The feature to watch on this target is an arginine on a surface strand, with acidic residues close by in the neighbouring loop. A long positive side chain like this can bridge to acids, accept hydrogen-bonding partners and lie flat against aromatic rings, so a binder has several ways to meet it. The target is mannose-1-phosphate guanylyltransferase 1 from bacteria, an enzyme that helps make GDP-mannose; the chain studied may be one domain of it. The binder is a nanobody, numbered here simply along its chain.

Everything below, structures and outcomes alike, comes from computation; nothing has been measured at the bench.

Target sequence: MESSQNGIYLEVGKRPWGEYYVLQDEEYFKLKKIVVNPGQRLSYQYHFKRQEFWTVVKGNAVVTLEGEEHLLGYGESIFIPREAKHRIENRSSETLEFVEVQTGSYFGEDDIVRIEDDYQRD

Starting binder sequence: QVQLVESGGGLVQAGGSLRLSCAVSGRTSSIYQMGWFRQAPGKEREFVATISVKRGIKLYADSVKGRFTISRDTAKNMVFLQMNSLKIEDTALYYCAVEVRLSDSPYDDDDYEKYWGQGTQVTVSS

A model of the two together, with the target as the first chain:
């Protein structure tokens, strides 16, 4: 008998900026936990057909929403509307963890516009 | 690994039309989205339009909806931007861009590479 390497997660992914843990993937919503390493930030992006709800569960986040910075600590949340440009950043020396709930009519990768990417490229 | 060459820019009167082309070469098999961005002097680069490779889903910035049409030639790895009813505000350097998926995971929205062309200038005069 072979034990699961992911435990309760549908998928665990590791990236230079941190990790993601998929908890639920339904037709009507998705649920992930996202881990952001010290000093790292994710892409500045928006999407047309889904919205997101972010809750910090460990550490401190700087969330840029339509160009305005919002500081979030443990237990604090922010709503990311459809088409709103957003990014989360860990400016601290400690790990940031947040839970992301996605709701909407479509969750595919081809609904995302990515504006900035820190991990390359010419 | 991916090269992009834009063409079709130029000087045009307000109300006129231009068609931009972008030829994509190199390792193109992992491209999942292609599109156009633009940058006016003193402004940040902004999204114009994208088209997905697999499903052909088209996205447009509000400022260009109804005036611009993105399309692609699947056989030739080309993407086009038909720009109609041009306004002075459309003056910018227009970049072709493609996104390559690095992972086959459907859950990873941040695991991509983006490639940019050199840009083609569009100047709209009154």
């Amino acid at each position: 008998m072979e034990s699961s390497q992911n435990g309760i997660y549908l998928e665990v992914g590791k990236r230079p900026w941190g990790e993601y843990y998929v908890l639920q993937d339904e037709e009507y919503f998705k649920l992930k936990k996202i881990v952001v390493n010290p000093g790292q930030r994710l892409s500045y992006q928006y999407h047309f057909k889904r919205q997101e709800f972010w809750t910090v569960v460990k550490g401190n986040a700087v969330v840029t929403l339509e160009g305005e910075e919002h500081l979030l600590g443990y237990g604090e949340s922010i709503f990311i509307p459809r088409e709103a440009k957003h990014r989360i950043e860990n400016r601290s020396s400690e790990t940031l963890e947040f839970v992301e709930v996605q709701t909407g009519s479509y969750f595919g990768e081809d609904d995302i516009v990515r504006i900035e990417d820190d991990y390359q490229r010419d | 690994q991916v090269q992009l060459v834009e063409s079709g820019g130029g000087l045009v009167q307000a109300g006129g039309s231009l068609r931009l082309s972008c030829a994509v070469s190199g390792r193109t098999s992992s491209i999942y989205q292609m599109g156009w961005f633009r940058q006016a002097p003193g402004k940040e680069r902004e999204f114009v339009a994208t088209i997905s490779v697999k499903r052909g889903i088209k996205l447009y910035a509000d400022s260009v909806k109804g005036r611009f049409t993105i399309s692609r030639d699947t056989a030739k790895n080309m993407v086009f931007l038909q720009m109609n009813s041009l306004k002075i505000e459309d003056t910018a350097l227009y970049y072709c861009a493609v996104e390559v998926r690095l992972s086959d995971s459907p859950y990873d929205d941040d695991d991509y590479e983006k490639y940019w062309g050199q840009g083609t200038q569009v100047t709209v005069s009154s």

The arginine is the target's R114. In the starting model the binder meets it with Y32 in CDR1 and with E99, D109, Y112 and K114 in CDR3. Nearby, the target offers acids (E109, D110, D111), a second arginine (R15) and a greasy patch that includes W17, Y20 and I34. Each trial edits the working design, and its predicted effect is judged against that design.

Trial 1 is R101L, in CDR3. The binder's R101 packs on the target's E109 and forms a salt bridge with it. The predicted effect is neutral, and the working design stays as it is. L101 only grazes E109 and R114, while the binder's Y107 picks up packing on Y20 and its D109 loses a salt bridge with K32. The bridge from R101 probably contributes little overall, since losing it costs nothing visible.

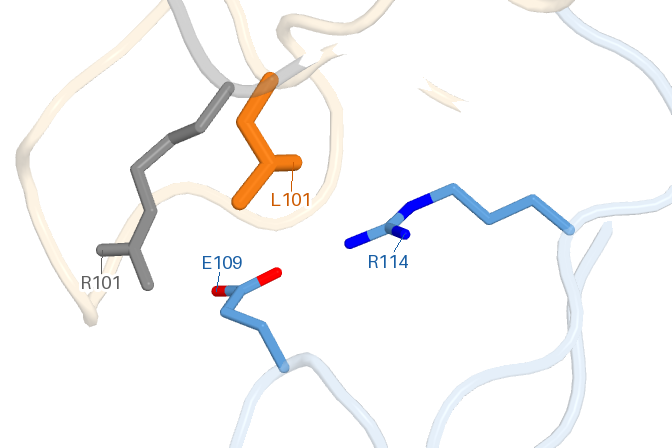
R101L beside the target's E109 and R114, with the old side chain in gray, the new one in orange and the target's residues in blue. Only one of the repeated predictions is pictured each time, with dashes for its possible hydrogen bonds; the discussion ignores those that don't recur across predictions.

Trial 2 is E99Y, also in CDR3. E99 makes a salt bridge with the target's R114, so this edit swaps a negative charge for a neutral aromatic ring. Here the predicted effect is negative, and the edit is dropped. The model settles on no reliable interface, so there are no new contacts to read. The likely cost is the lost charge pairing with R114.

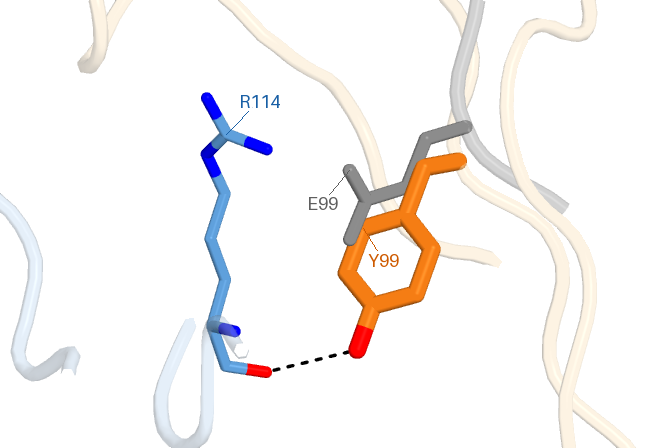
E99Y beside the target's R114.

Trial 3 joins two edits, Q33R/R101N. Q33, in CDR1, uses its side chain to hydrogen-bond to the backbone of the target's D110; R101 packs on E109 and bridges to it. The pair is not kept: its predicted effect is negative. Again no trustworthy pose emerges, and the two edits cannot be separated. Since losing R101's charge is harmless in R101L, suspicion leans towards Q33R, which may bring a positive charge too close to R114.

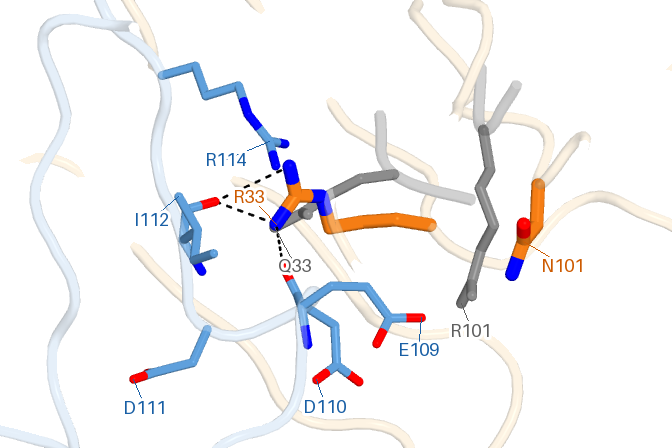
Q33R/R101N beside the target's E109, D110, D111, I112 and R114.

Trial 4 is Y32F, in CDR1. Y32 packs on the target's E109 and hydrogen-bonds to R114; the edit removes only the hydroxyl and keeps the ring. The predicted effect is positive, so F32 joins the working design. The ring now packs on E109 and D110, and the backbone of the binder's K114 gains a hydrogen bond to Q120. A plausible reading is that the ring matters more here than the hydroxyl.

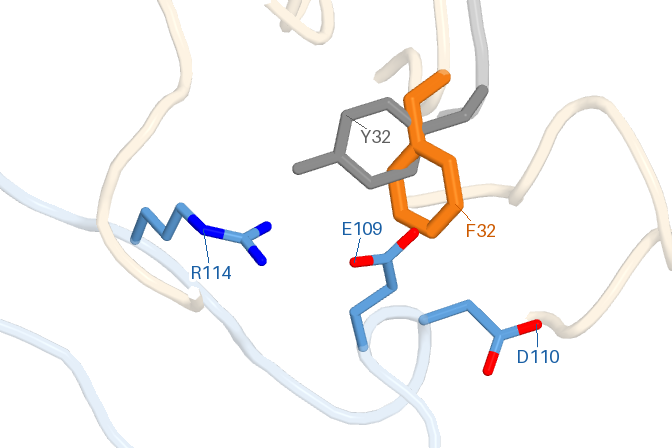
Y32F beside the target's E109, D110 and R114.

Trial 5 is F32K/D111N. F32 packs on the target's E109 and D110. The binder's D111, in CDR3, packs on R15 and forms a salt bridge with it. A strongly negative predicted effect follows, and neither edit is carried forward. No dependable pose remains to show why. One edit removes an aromatic ring and the other a charge that pairs with R15; either loss could matter, and this trial cannot divide the blame.

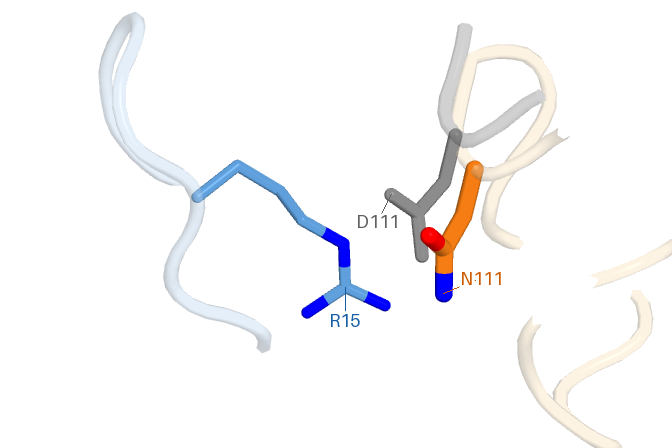
D111N beside the target's R15.

Trial 6 is L59H/D111E. L59, in CDR2, packs on the target's F48 and D111, while the binder's own D111 still pairs with R15. The second edit keeps the charge but lengthens the side chain. Both are rejected, because the predicted effect is strongly negative. With no settled interface, the contacts explain nothing directly. Histidine is more polar than leucine, which may suit F48 less well, but the longer acid could also be at fault.

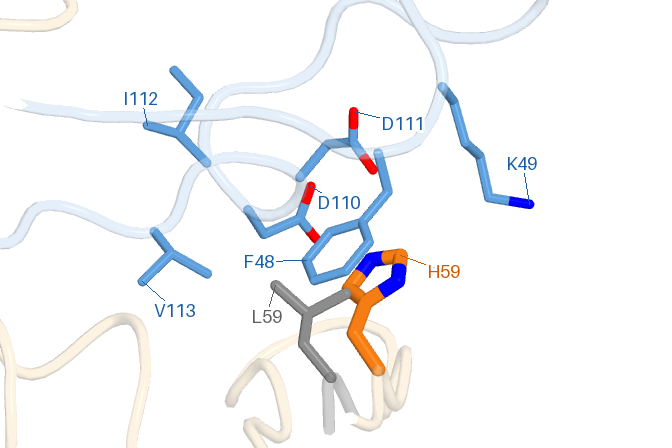
L59H beside the target's F48, K49, D110, D111, I112 and V113.

Trial 7 is P106E/D109P, two edits in CDR3. P106 makes only slight contact with the target's E11 and K30. The binder's D109 is busier: it bridges to R50, packs on I112 and makes a backbone hydrogen bond to R114, but it also sits near the like charge of E52. For this pair the predicted effect is positive, and both edits enter the working design. E106 makes no steady contact with the target, whereas P109 packs on W17, Y20 and I34. The binder's R55, in CDR2, also gains a salt bridge with the target's D110. The gain probably owes something to a nonpolar side chain meeting a greasy patch, though the edits were not tested apart.

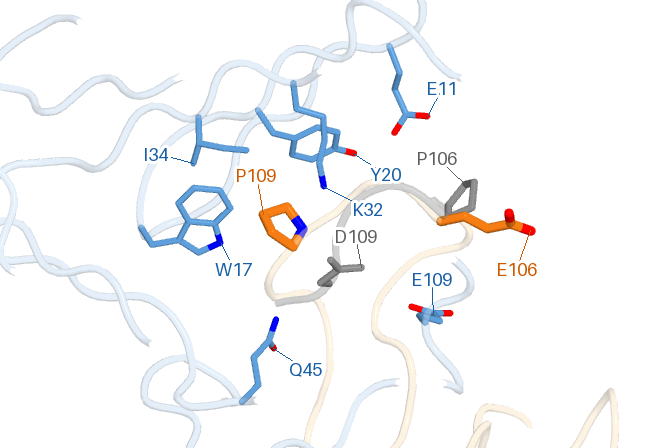
P106E/D109P beside the target's E11, W17, Y20, K32, I34, Q45 and E109.

Trial 8 is S52T/D108E. S52, in CDR2, hydrogen-bonds to the target's D110 and packs on it. D108, in CDR3, packs on R15 and Y20 and bridges to R15. Each edit keeps the chemical character and adds a little bulk. Even so, the predicted effect is strongly negative, and the working design is unchanged. No confident interface is left to inspect. Extra size may be poorly tolerated at one or both positions.

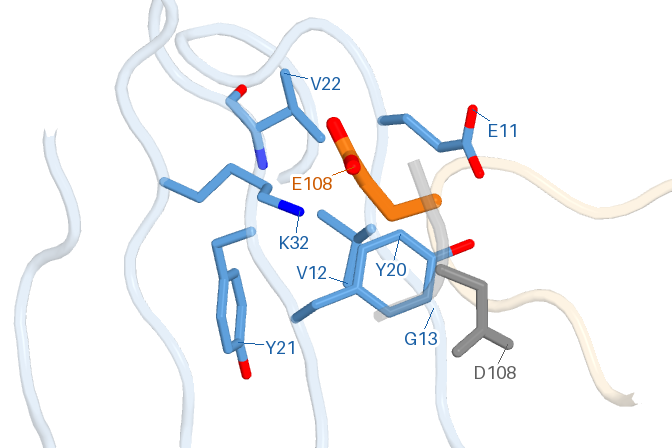
D108E, laid onto the earlier design's pose, beside the target's E11, V12, G13, Y20, Y21, V22 and K32.

Trial 9 is Y112H, near the end of CDR3. Y112 packs on the target's S43 and R114. The edit is set aside, its predicted effect being negative. H112 still packs on R114 and adds a hydrogen bond to it, but contact with S43 goes. Elsewhere, F32 no longer packs on R114, and R55 trades its salt bridge with D110 for packing on Y106. The binder's E106 also ends up near the like charge of D25. The smaller ring probably fills this spot less well than tyrosine.

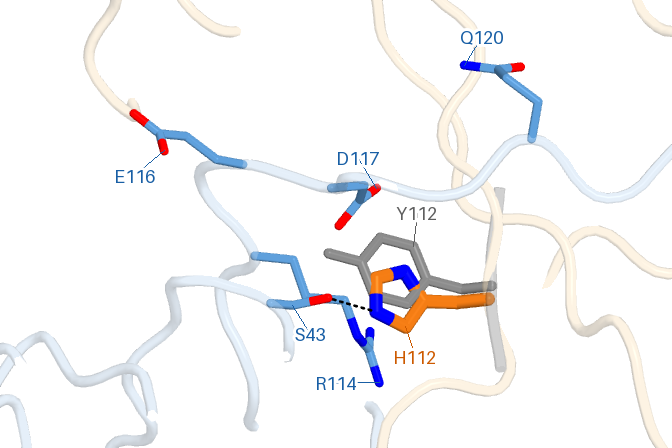
Y112H beside the target's S43, R114, E116, D117 and Q120.

Trial 10 is Y112N/E113L. Y112 has the same two partners, S43 and R114, and its neighbour E113 has no steady contact with the target. The result is a negative predicted effect, and the pair is not retained. N112 hydrogen-bonds to the target's E109 and packs on R114, and L113 packs on Q120. Against that, F32 and E99 both lose packing on R114, and the binder's D111 comes near the like charge of E109. Losing the aromatic ring at 112 is a likely part of the cost, though E113L is not ruled out.

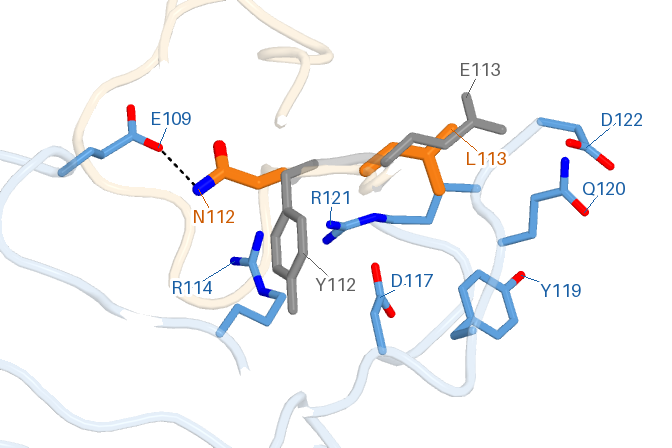
Y112N/E113L beside the target's E109, R114, D117, Y119, Q120, R121 and D122.

Trial 11 is F32M/I57P. F32 packs on the target's E109 and R114; I57, in CDR2, packs on Y106 and D110. The predicted effect turns out strongly negative, and the working design stands. No reliable pose survives. Methionine is nonpolar but not aromatic, and proline is more rigid than isoleucine, so either edit could be responsible.

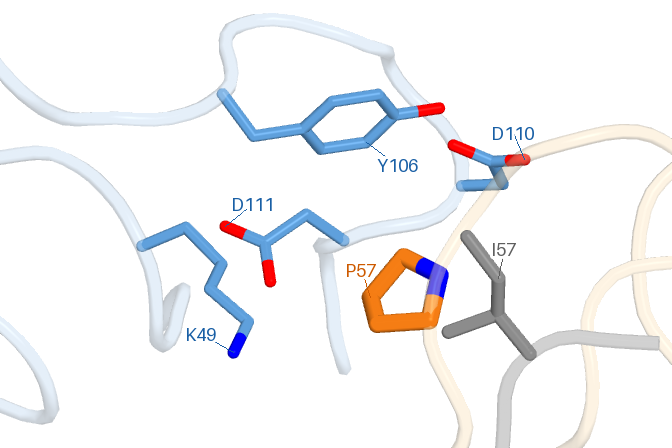
I57P beside the target's K49, Y106, D110 and D111.

Trial 12 is P109W/Y112H. P109 packs on the target's W17, Y20 and I34, and Y112 on S43 and R114. This combination is discarded with a strongly negative predicted effect. W109 reaches a different set of residues, I34, L42, W54, F98 and E100, while H112 again hydrogen-bonds to R114 and packs on it. The backbone of D108 gains a hydrogen bond to R114, but F32 loses R114, and Y107 exchanges its contact with D25 and its backbone hydrogen bond to K32 for packing on K32. Y112H alone does less harm, so the bulky tryptophan probably adds to the damage.

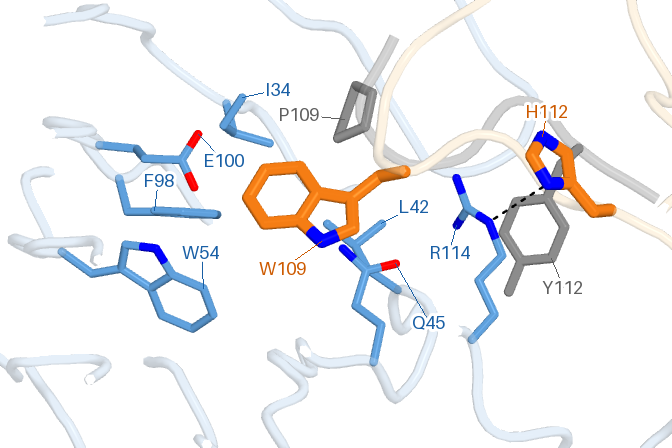
P109W/Y112H beside the target's I34, L42, Q45, W54, F98, E100 and R114.

Trial 13 is D108W/E113G. D108 packs on the target's R15 and Y20 and bridges to R15; E113 has no steady contact. The edits go no further, as the predicted effect is strongly negative. W108 keeps Y20 but loses R15, and G113 touches nothing steadily. The whole pose shifts: Y107 loses Y20, and P109 loses both W17 and Y20. Giving up the charge that pairs with R15 is the likeliest cause.

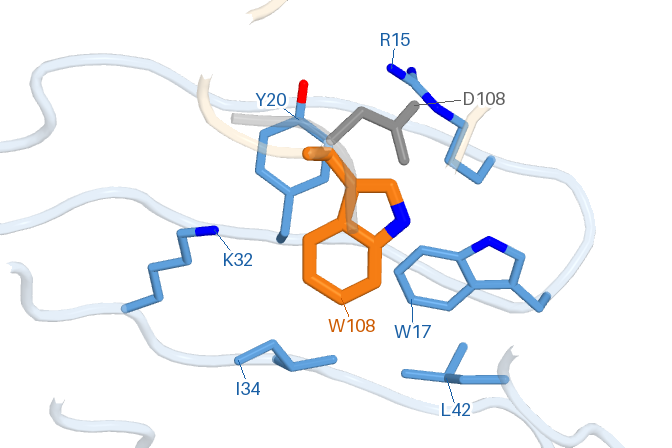
D108W beside the target's R15, W17, Y20, K32, I34 and L42.

Trial 14 is L59Y/Y112F. L59 packs on the target's F48 and D111, and Y112 on S43 and R114. One edit adds a large ring with a hydroxyl; the other removes a hydroxyl. Neither is adopted, since the predicted effect is strongly negative. With no confident interface, the contacts cannot say which edit matters more, though the added bulk at 59 is a reasonable suspect.

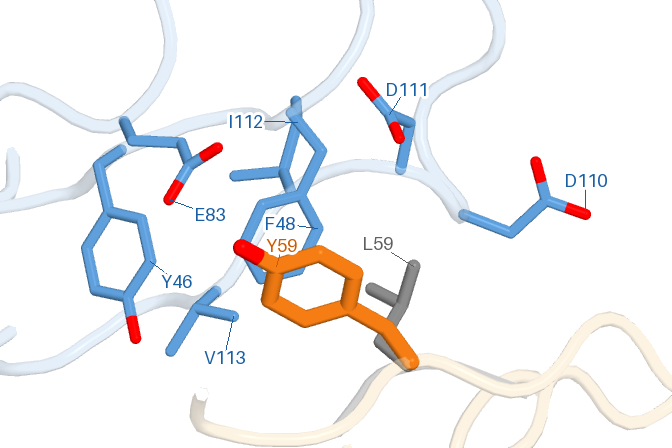
L59Y, laid onto the earlier design's pose, beside the target's Y46, F48, E83, D110, D111, I112 and V113.

Trial 15 is L59E/S105T. L59 has the same partners, F48 and D111, while S105, in CDR3, hydrogen-bonds to the target's E11 and Y20. The working design remains in place, because the predicted effect is strongly negative. Once more the model offers no dependable pose. A negative charge at 59 would sit near the target's D111, a likely repulsion, but the part played by S105T is unknown.

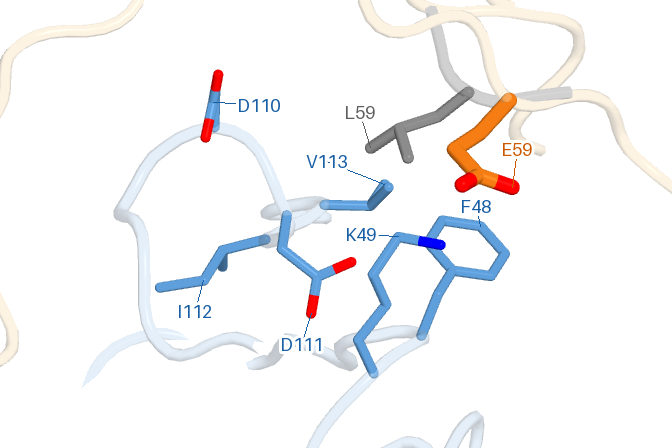
L59E beside the target's F48, K49, D110, D111, I112 and V113.

Trial 16 is D110N/D111N, in CDR3. The binder's D110 packs on the target's W17 and L42, and its D111 now barely reaches R15. Both edits replace an acid with a neutral amide of similar size. The predicted effect is strongly positive, and both are carried forward. N110 keeps W17 and L42 and adds hydrogen bonds to S43, to its side chain and its backbone; N111 has no steady contact. Y112 leaves S43 to pack on and hydrogen-bond to E109, while F32 moves from R114 to D110. The new bonds from N110 probably help, but the shares of the two edits are not separated.

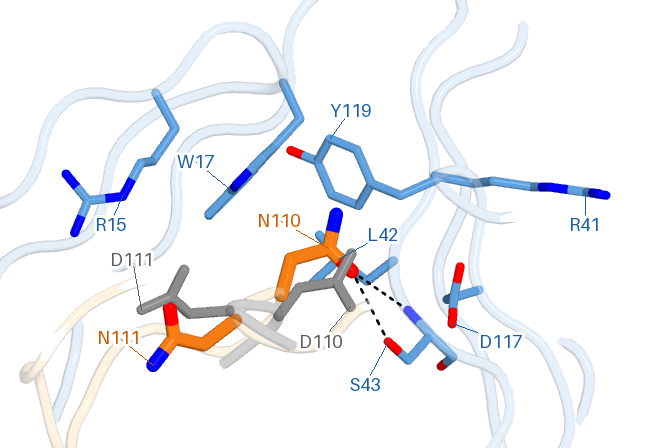
D110N/D111N beside the target's R15, W17, R41, L42, S43, D117 and Y119.

The best design overall is therefore the one carrying Y32F, P106E, D109P, D110N and D111N, with a strongly positive predicted effect relative to the start.

Final binder sequence: QVQLVESGGGLVQAGGSLRLSCAVSGRTSSIFQMGWFRQAPGKEREFVATISVKRGIKLYADSVKGRFTISRDTAKNMVFLQMNSLKIEDTALYYCAVEVRLSDSEYDPNNYEKYWGQGTQVTVSS

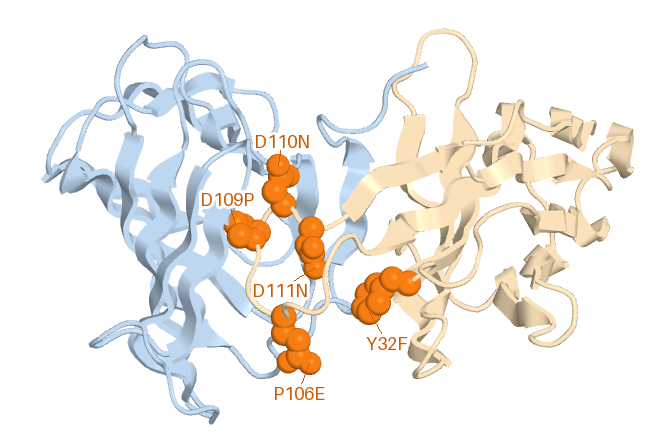
The whole final complex, with the target in pale blue, the binder in pale orange and the side chains that differ from the start shown as orange spheres.

What does this target want from a binder? Around its R114, the predictions favor an acid at 99 and a tyrosine at 112; histidine at 112 is predicted to be worse even on its own. At 32 they favor a phenylalanine ring against E109 and D110. Lysine and methionine there both fare badly, though only alongside other edits.

Facing the target's R15 and Y20, aspartate at 108 is the residue to keep, since neither a longer acid nor tryptophan does well in its place, each tested with a partner. Beside it, the patch of W17, Y20, I34 and L42 appears to suit a compact nonpolar residue at 109, such as proline, and to disfavor tryptophan. Asparagine at 110 suits W17, L42 and S43. At 111 the picture depends on context: asparagine appears in both a poor pair and the best one, so a charge there does not look essential.

In CDR2, leucine at 59 rests on the target's F48 and D111. Histidine, tyrosine and glutamate all accompany strongly negative predictions, never tested alone, so the cautious choice is to leave it. The broader lesson is to match charge at the arginines, keep nonpolar side chains on the greasy patch, and avoid adding bulk where the fit is already close.